Scientist: The target is a phosphoglucosamine mutase from an Armatimonadota bacterium, possibly just one domain: MRAEEADLGVAFDGDADRAVFVDAAGHVCDGDHTKYLLAADLLDRGLLQPKVVIGTVMSNLGLERALRGIGVQLLRTPVGDRSVIAEMKRTGARVGGEQSGHIIFPDLGLGDGIYTALRVCEAVARTGKSLAELAAPVVKCPQLLFNIAVTNGYDWHSNHRLVQALAEWEERLGDTGRILIRPSGTEPLLRIMVEAQDADTARAAADALAALVP

The starting design is a 93-residue minibinder: MKVEMKIYGGRLLIWFNKKGKITKIVIKAKDEESFKKYKKVFKRIKKNPKIKGREIEIELNPNQPLEDLVKELDPKFLKADWVIIKIEKEKKR

Folding the sequences together gives this model.
Amino acid sequence: MRAEEADLGVAFDGDADRAVFVDAAGHVCDGDHTKYLLAADLLDRGLLQPKVVIGTVMSNLGLERALRGIGVQLLRTPVGDRSVIAEMKRTGARVGGEQSGHIIFPDLGLGDGIYTALRVCEAVARTGKSLAELAAPVVKCPQLLFNIAVTNGYDWHSNHRLVQALAEWEERLGDTGRILIRPSGTEPLLRIMVEAQDADTARAAADALAALVP
Amino acid sequence: MKVEMKIYGGRLLIWFNKKGKITKIVIKAKDEESFKKYKKVFKRIKKNPKIKGREIEIELNPNQPLEDLVKELDPKFLKADWVIIKIEKEKKR
């Protein structure tokens, strides 16, 4: 007799360093969901010491809120696996990674998609809960990324109207949103990321900030 | 709990106990070339694996660290654009 339909799916990149999951209903579970569920599993077993997870500046507010709900702090690093690895070594964190599904484990010293998939399967087996149930606390917030053309060497910190508007929006958003402005390292672009509880708020902030870039 | 993965060289079946630890793995090689590769890998994990045709089975100590097992697996075994994982749960009445 044929086996039941799949309980989850996983996609790997070409080097199998990253894993992204799909639950039985077809919802995508990315690296933020994976970081949460693995940290929650370790915490439940008394094995998450320190109570931190290492993410990046791109890690979603939904992850941070879910972790906070179980007494775990999210620490954000610059984008890149090297930054995440370095912070994990500095803090002793047991789980870290990028939204992309590149999850880093201290036991391996690096990321591995197969290991990530096996660890997720361990959590499912131990708890008896589905992937969807384990990932459910992470409710992703809308995140908008604007790339704005600028002249070479543009210093946005000298744009006092932009700096002022950023401060005002950050105050208005408080804990309900995040804004990240940074230059591209390789192109004459200024990157503006806005994350907020709803898409209209995120767009309003992003549009207001983008309008101040010459 | 039993997990089945379709991988490049065949099918990988993994059993987990209720503590979430791996207790058994079976690889069903799709062809003789894959079988020879998997046989070499599995012998590094356990000296005397159980072999029937192109199937290789090893029982694992649940206390064995998972990372030791993963270090012996060739990532190219799972190299594909994506993999479907089926989880079969034992029926209970």

Where does it sit?

Colleague: Binder strand 6 pairs with the target strand around Leu8 and Val10, while binder strands 1 and 2 and helix 2 cover the helical face from target Ile114 to Ala125. All structures and binding effects here are computed, not measured. Each mutant is compared with the parent, the best design so far.

Scientist: What does Ile85Val do to the binder?

Colleague: Predicted binding is essentially unchanged, so the parent stays. Valine keeps the strand 6 backbone hydrogen bond and packing with target Leu8. It no longer reaches target Val10 or Cys121, but binder Trp82 picks up Val10, perhaps compensating.

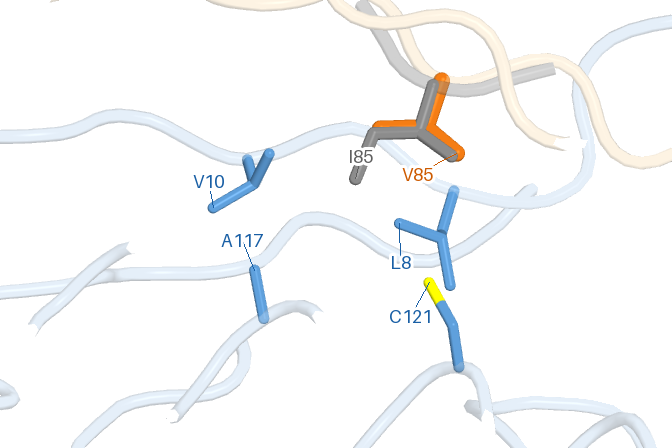
Ile85Val near target Leu8, Val10 and Cys121, with the old side chain gray, the new one orange and target residues blue. In every panel, a dashed line is a polar contact in that particular model; only those that persist from model to model count as bonds in the text.

Scientist: And Ala80Asp + Glu88Asp?

Colleague: That mutant is expected to be a weaker binder, and its placement is uncertain. Both are loop positions: Ala80 grazes target Phe12, and Glu88 has no lasting contact. A carboxylate beside that ring may be unwelcome, but the replacements cannot be separated.

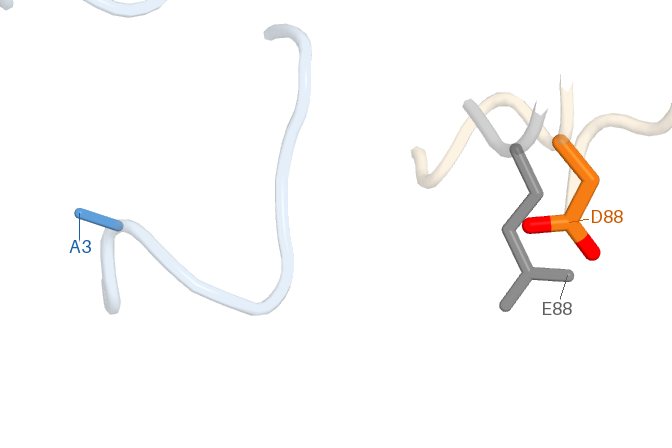
Glu88Asp near target Ala3.

Scientist: What about Asn17Phe + Ile85Val?

Colleague: It ranks far lower, with no reliable binding arrangement. Since Ile85Val alone is neutral, suspicion falls on Asn17Phe. The asparagine only brushes target Ala125, so a bulky ring may upset the binder's own loop.

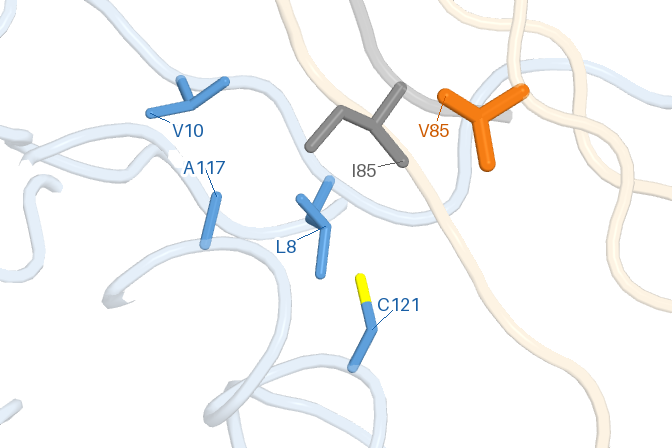
Ile85Val, laid onto the parent's pose, near target Leu8, Val10 and Cys121.

Scientist: How does Met1Tyr + Val3Ile fare?

Colleague: The predicted effect is negative, and the mutant cannot be placed with confidence. In the parent's strand 1, Met1 lies against target Cys121, Val124 and Ala125, and Val3 against Cys121. That patch may lack room for larger side chains.

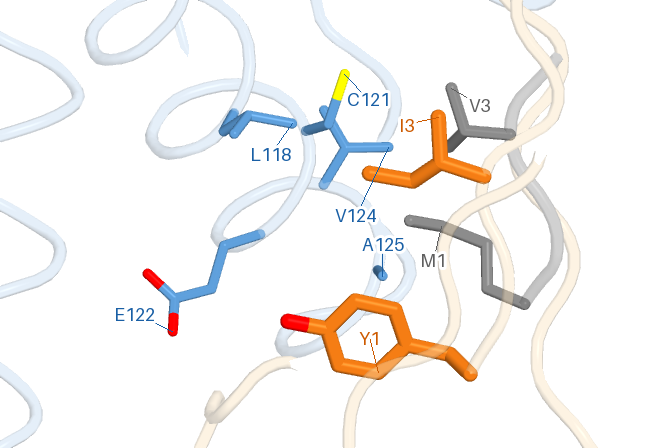
Met1Tyr + Val3Ile near target Cys121, Val124 and Ala125.

Scientist: And Ile14Phe + Ile87Thr?

Colleague: This pair is predicted to improve binding and becomes the parent. On strand 2, Phe14 rests against target Leu118, which isoleucine hardly reached. In the loop after strand 6, Thr87 keeps the backbone hydrogen bond to target Asp7 and adds a side-chain bond, as a hydroxyl can. Binder Lys71 also meets target Leu108. Either replacement could account for the gain.

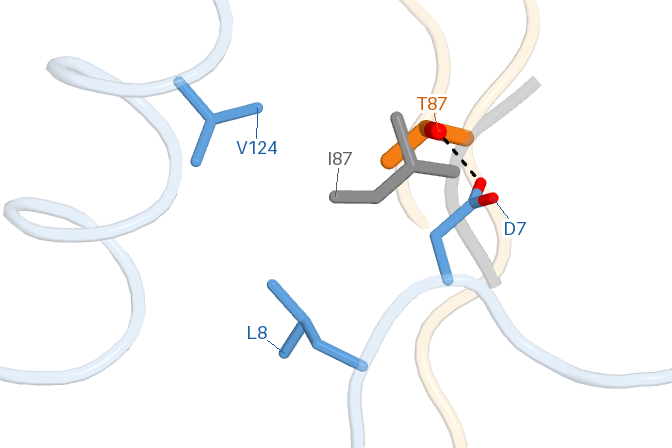
Ile87Thr near target Asp7, Leu8 and Val124.

Scientist: What happens with Val70Gly?

Colleague: It is predicted to bind more weakly. Val70, in helix 2, sits against target Tyr115, whereas glycine only skims Tyr115 and Leu108. Binder Pro75 gains target Ala16, but binder Met1 loses target Cys121. Glycine probably costs both hydrophobic packing and helix stability.

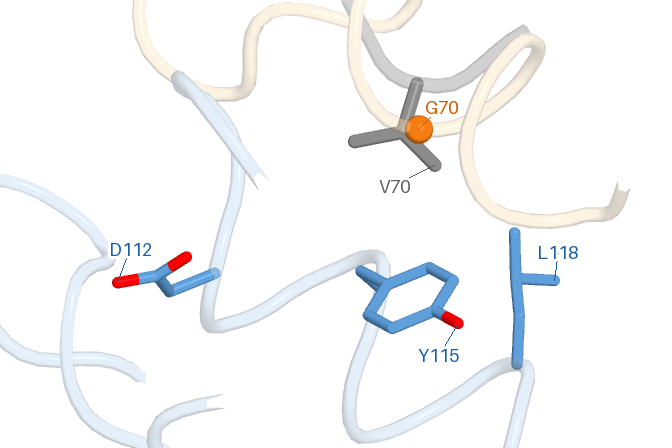
Val70Gly near target Asp112, Tyr115 and Leu118.

Scientist: And Ile22Phe + Leu78His?

Colleague: A much weaker binder is expected, with no dependable pose. Both sit in loops, Ile22 without steady target contact and Leu78 lightly touching target Ile114. Polar histidine may suit that greasy neighbor poorly, or phenylalanine may disturb the fold.

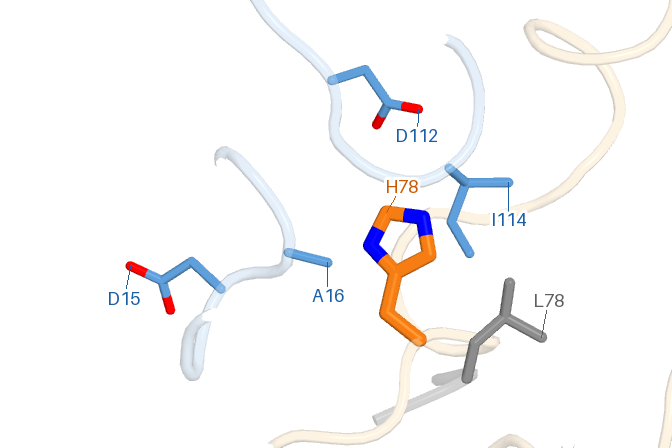
Leu78His near target Asp15, Ala16, Asp112 and Ile114.

Scientist: What about Lys18Tyr + Lys21Glu?

Colleague: It ranks lower. Glu21 removes a like-charge pairing with target Arg45 but forms no stable contact. In the same loop, Lys18 grazes target Ala125 and Arg126, and tyrosine only Arg126. The binder shifts, bringing its Lys86 against target Glu5.

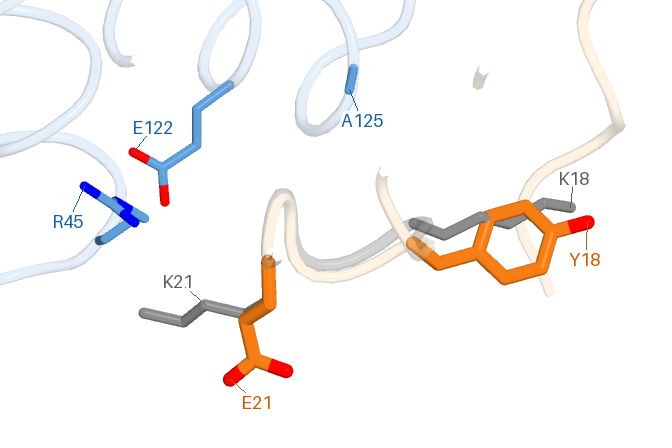
Lys18Tyr + Lys21Glu near target Arg45, Glu122 and Ala125.

Scientist: And Lys18Tyr alone?

Colleague: The predicted effect is strongly negative, and the placement becomes unreliable. Tyrosine therefore looks like the liability in the previous pair, with Glu21 perhaps softening it. The lysine's faint contacts do not explain so large a drop.

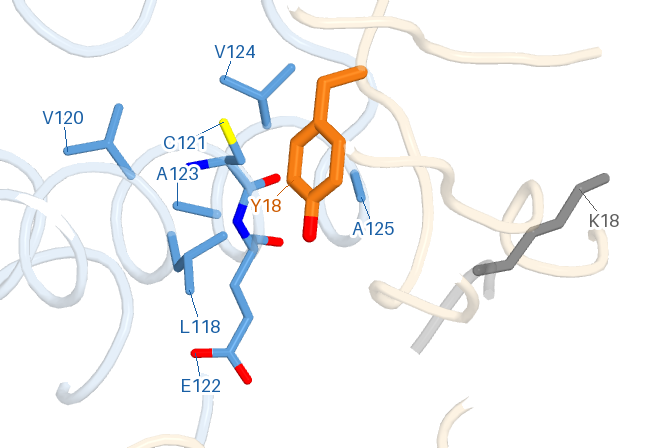
Lys18Tyr, laid onto the parent's pose, near target Cys121, Glu122 and Ala125.

Scientist: How does Val83Ala + Thr87Lys compare?

Colleague: It is expected to be a stronger binder and takes over as parent. On strand 6, Ala83 retains the backbone bond to target Val10 and the packing on Val10 and Phe12. Lys87 keeps its backbone bond to target Asp7, trading threonine's side-chain bond for one to the backbone of target Gly128. Binder Phe16 and Ala80 gain target Leu118 and Ile114, respectively, while binder Trp82 loses target Ala11. Alanine may allow closer seating, or lysine's reach may matter.

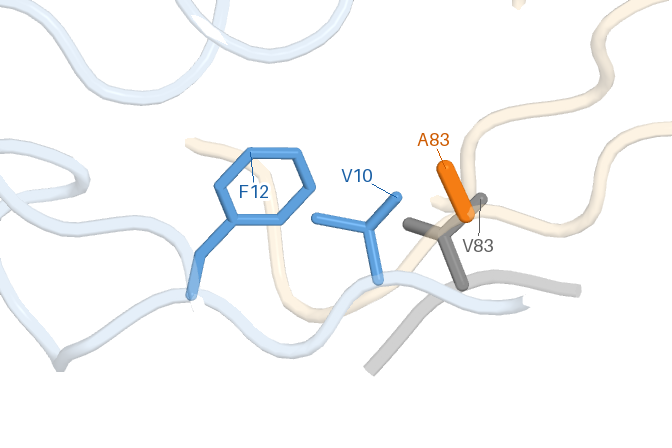
Val83Ala near target Val10 and Phe12.

Scientist: What does Pro75Ser do?

Colleague: It is predicted to bind more tightly, so it is carried forward. The loop proline merely leans on target Asp112, while serine hydrogen-bonds to it and packs against target Ile114. Giving that carboxylate a donor, which proline lacks, plausibly explains the gain. Binder Met5 also moves from target Leu118 to Phe12.

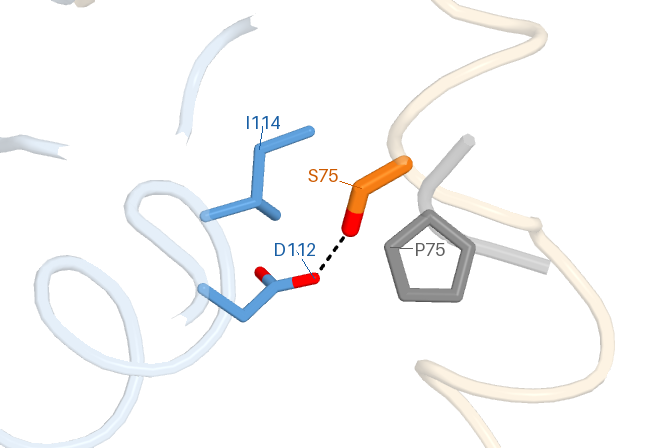
Pro75Ser near target Asp112 and Ile114.

Scientist: And Asp81Leu + Ile84Leu?

Colleague: That is predicted to impair binding severely. On strand 6, Asp81 pairs with the backbone of target Phe12, and Ile84 touches target Ala6. Neither leucine holds a contact. The binder shifts, its Lys2 pairs with target Asp7, and its Ser75 lets go of target Asp112. Even backbone pairing seems sensitive to side-chain choice.

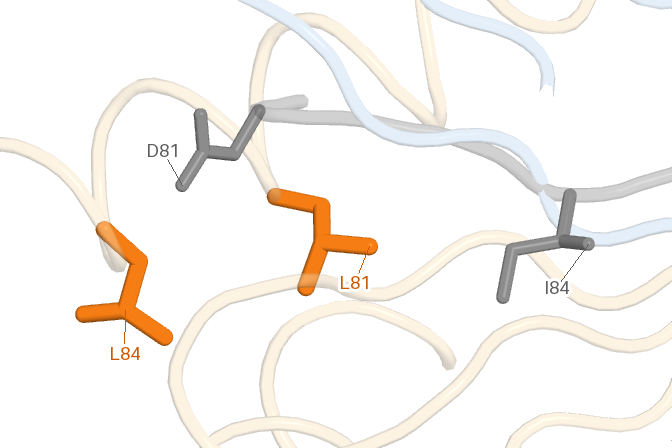
Asp81Leu + Ile84Leu, with the parent laid onto the new pose and no target residue close enough to draw.

Scientist: What about Asp74Met?

Colleague: It ranks far lower. Asp74 has no steady target contact, and methionine just brushes target Leu110 and Asp112. Binder Met5 regains target Leu118, but binder Leu78 and Lys87 lose target Ile114 and Gly128, respectively. Aspartate may help shape this loop, though the contacts leave the cause unclear.

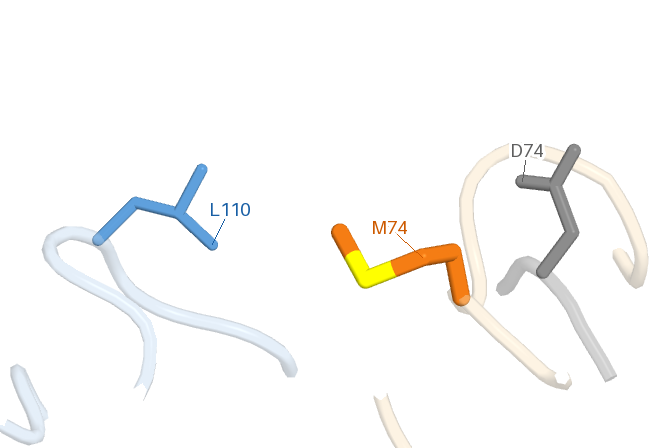
Asp74Met near target Leu110.

Scientist: And Lys19Asp + Ile85Arg?

Colleague: The mutant is predicted to bind far more weakly. Loop position 19 grazes target Arg126 either way. Ile85 pairs with the backbone of target Asp7 and Leu8 and packs on Leu8 and Cys121, whereas arginine only skims target Gly14 and Asp15. Binder Lys87 loses its contacts too. A long, charged side chain in that hydrophobic spot is the likelier cause, though it is not isolated.

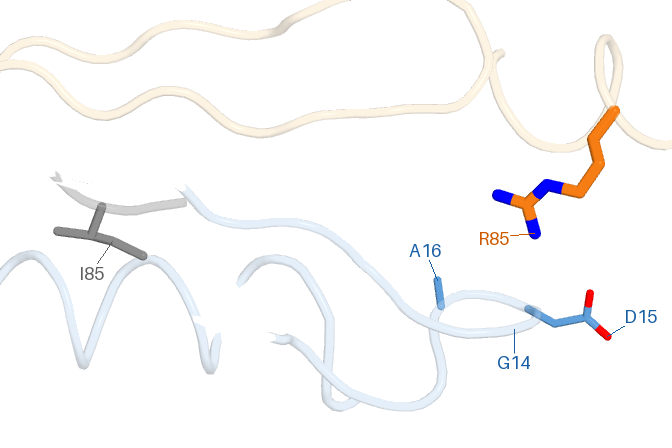
Ile85Arg, with the parent laid onto the new pose, near target Gly14, Asp15 and Ala16.

Scientist: How about Glu67Val + Ile84Leu?

Colleague: The predicted effect is neutral, and the parent stands. In helix 2, Val67 removes a like-charge pairing with target Asp107, keeps the packing on Asp107 and Tyr115, and adds target Leu108. Leu84 still touches target Ala6, which suggests Asp81Leu drives the earlier loss.

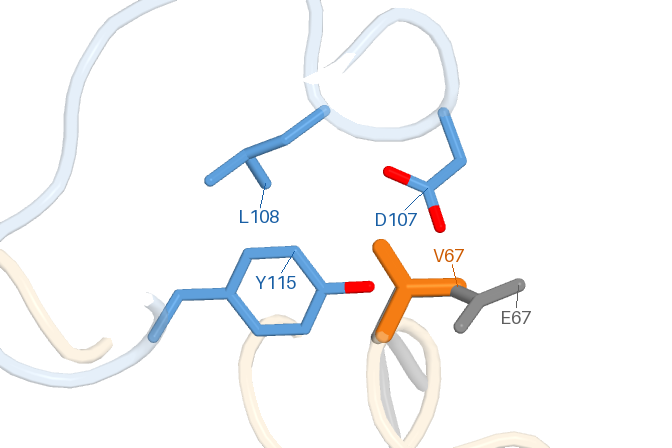
Glu67Val near target Asp107, Leu108 and Tyr115.

Scientist: Which design is best overall?

Colleague: The one carrying Ile14Phe + Pro75Ser + Val83Ala + Ile87Lys, which ranks far higher than the start and has a confidently predicted interface: MKVEMKIYGGRLLFWFNKKGKITKIVIKAKDEESFKKYKKVFKRIKKNPKIKGREIEIELNPNQPLEDLVKELDSKFLKADWAIIKKEKEKKR

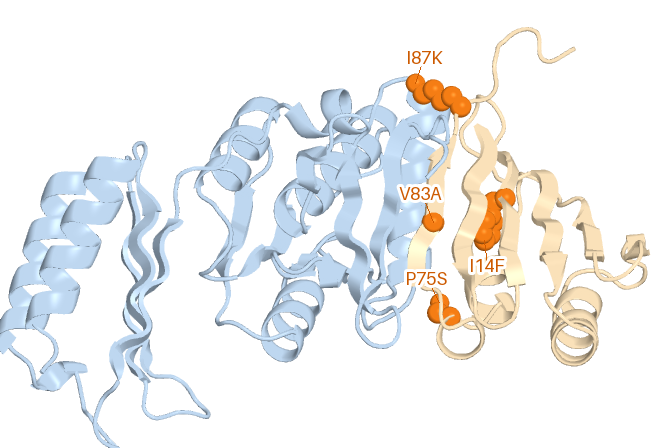
The final complex, with the target pale blue, the binder pale orange and side chains that differ from the start as orange spheres.

Scientist: So what does this target want?

Colleague: The predictions favor backbone pairing from binder positions 81, 83 and 85 along target Asp7 to Phe12, with aspartate kept at 81, a small side chain at 83, and isoleucine or valine at 85. They favor hydrophobic cover from binder Met1, Val3, Phe14, Phe16, Leu66 and Val70 over the helix bearing target Tyr115, Leu118 and Cys121. Hydrogen-bond donors suit the edges: binder Ser75 for target Asp112, and probably binder Lys87 for target Gly128.

They disfavor glycine at binder position 70, tyrosine at 18, methionine at 74 and, less certainly, phenylalanine at 17, leucine at 81 and arginine at 85. Removing like-charge pairings brings no net predicted gain in the combinations tried.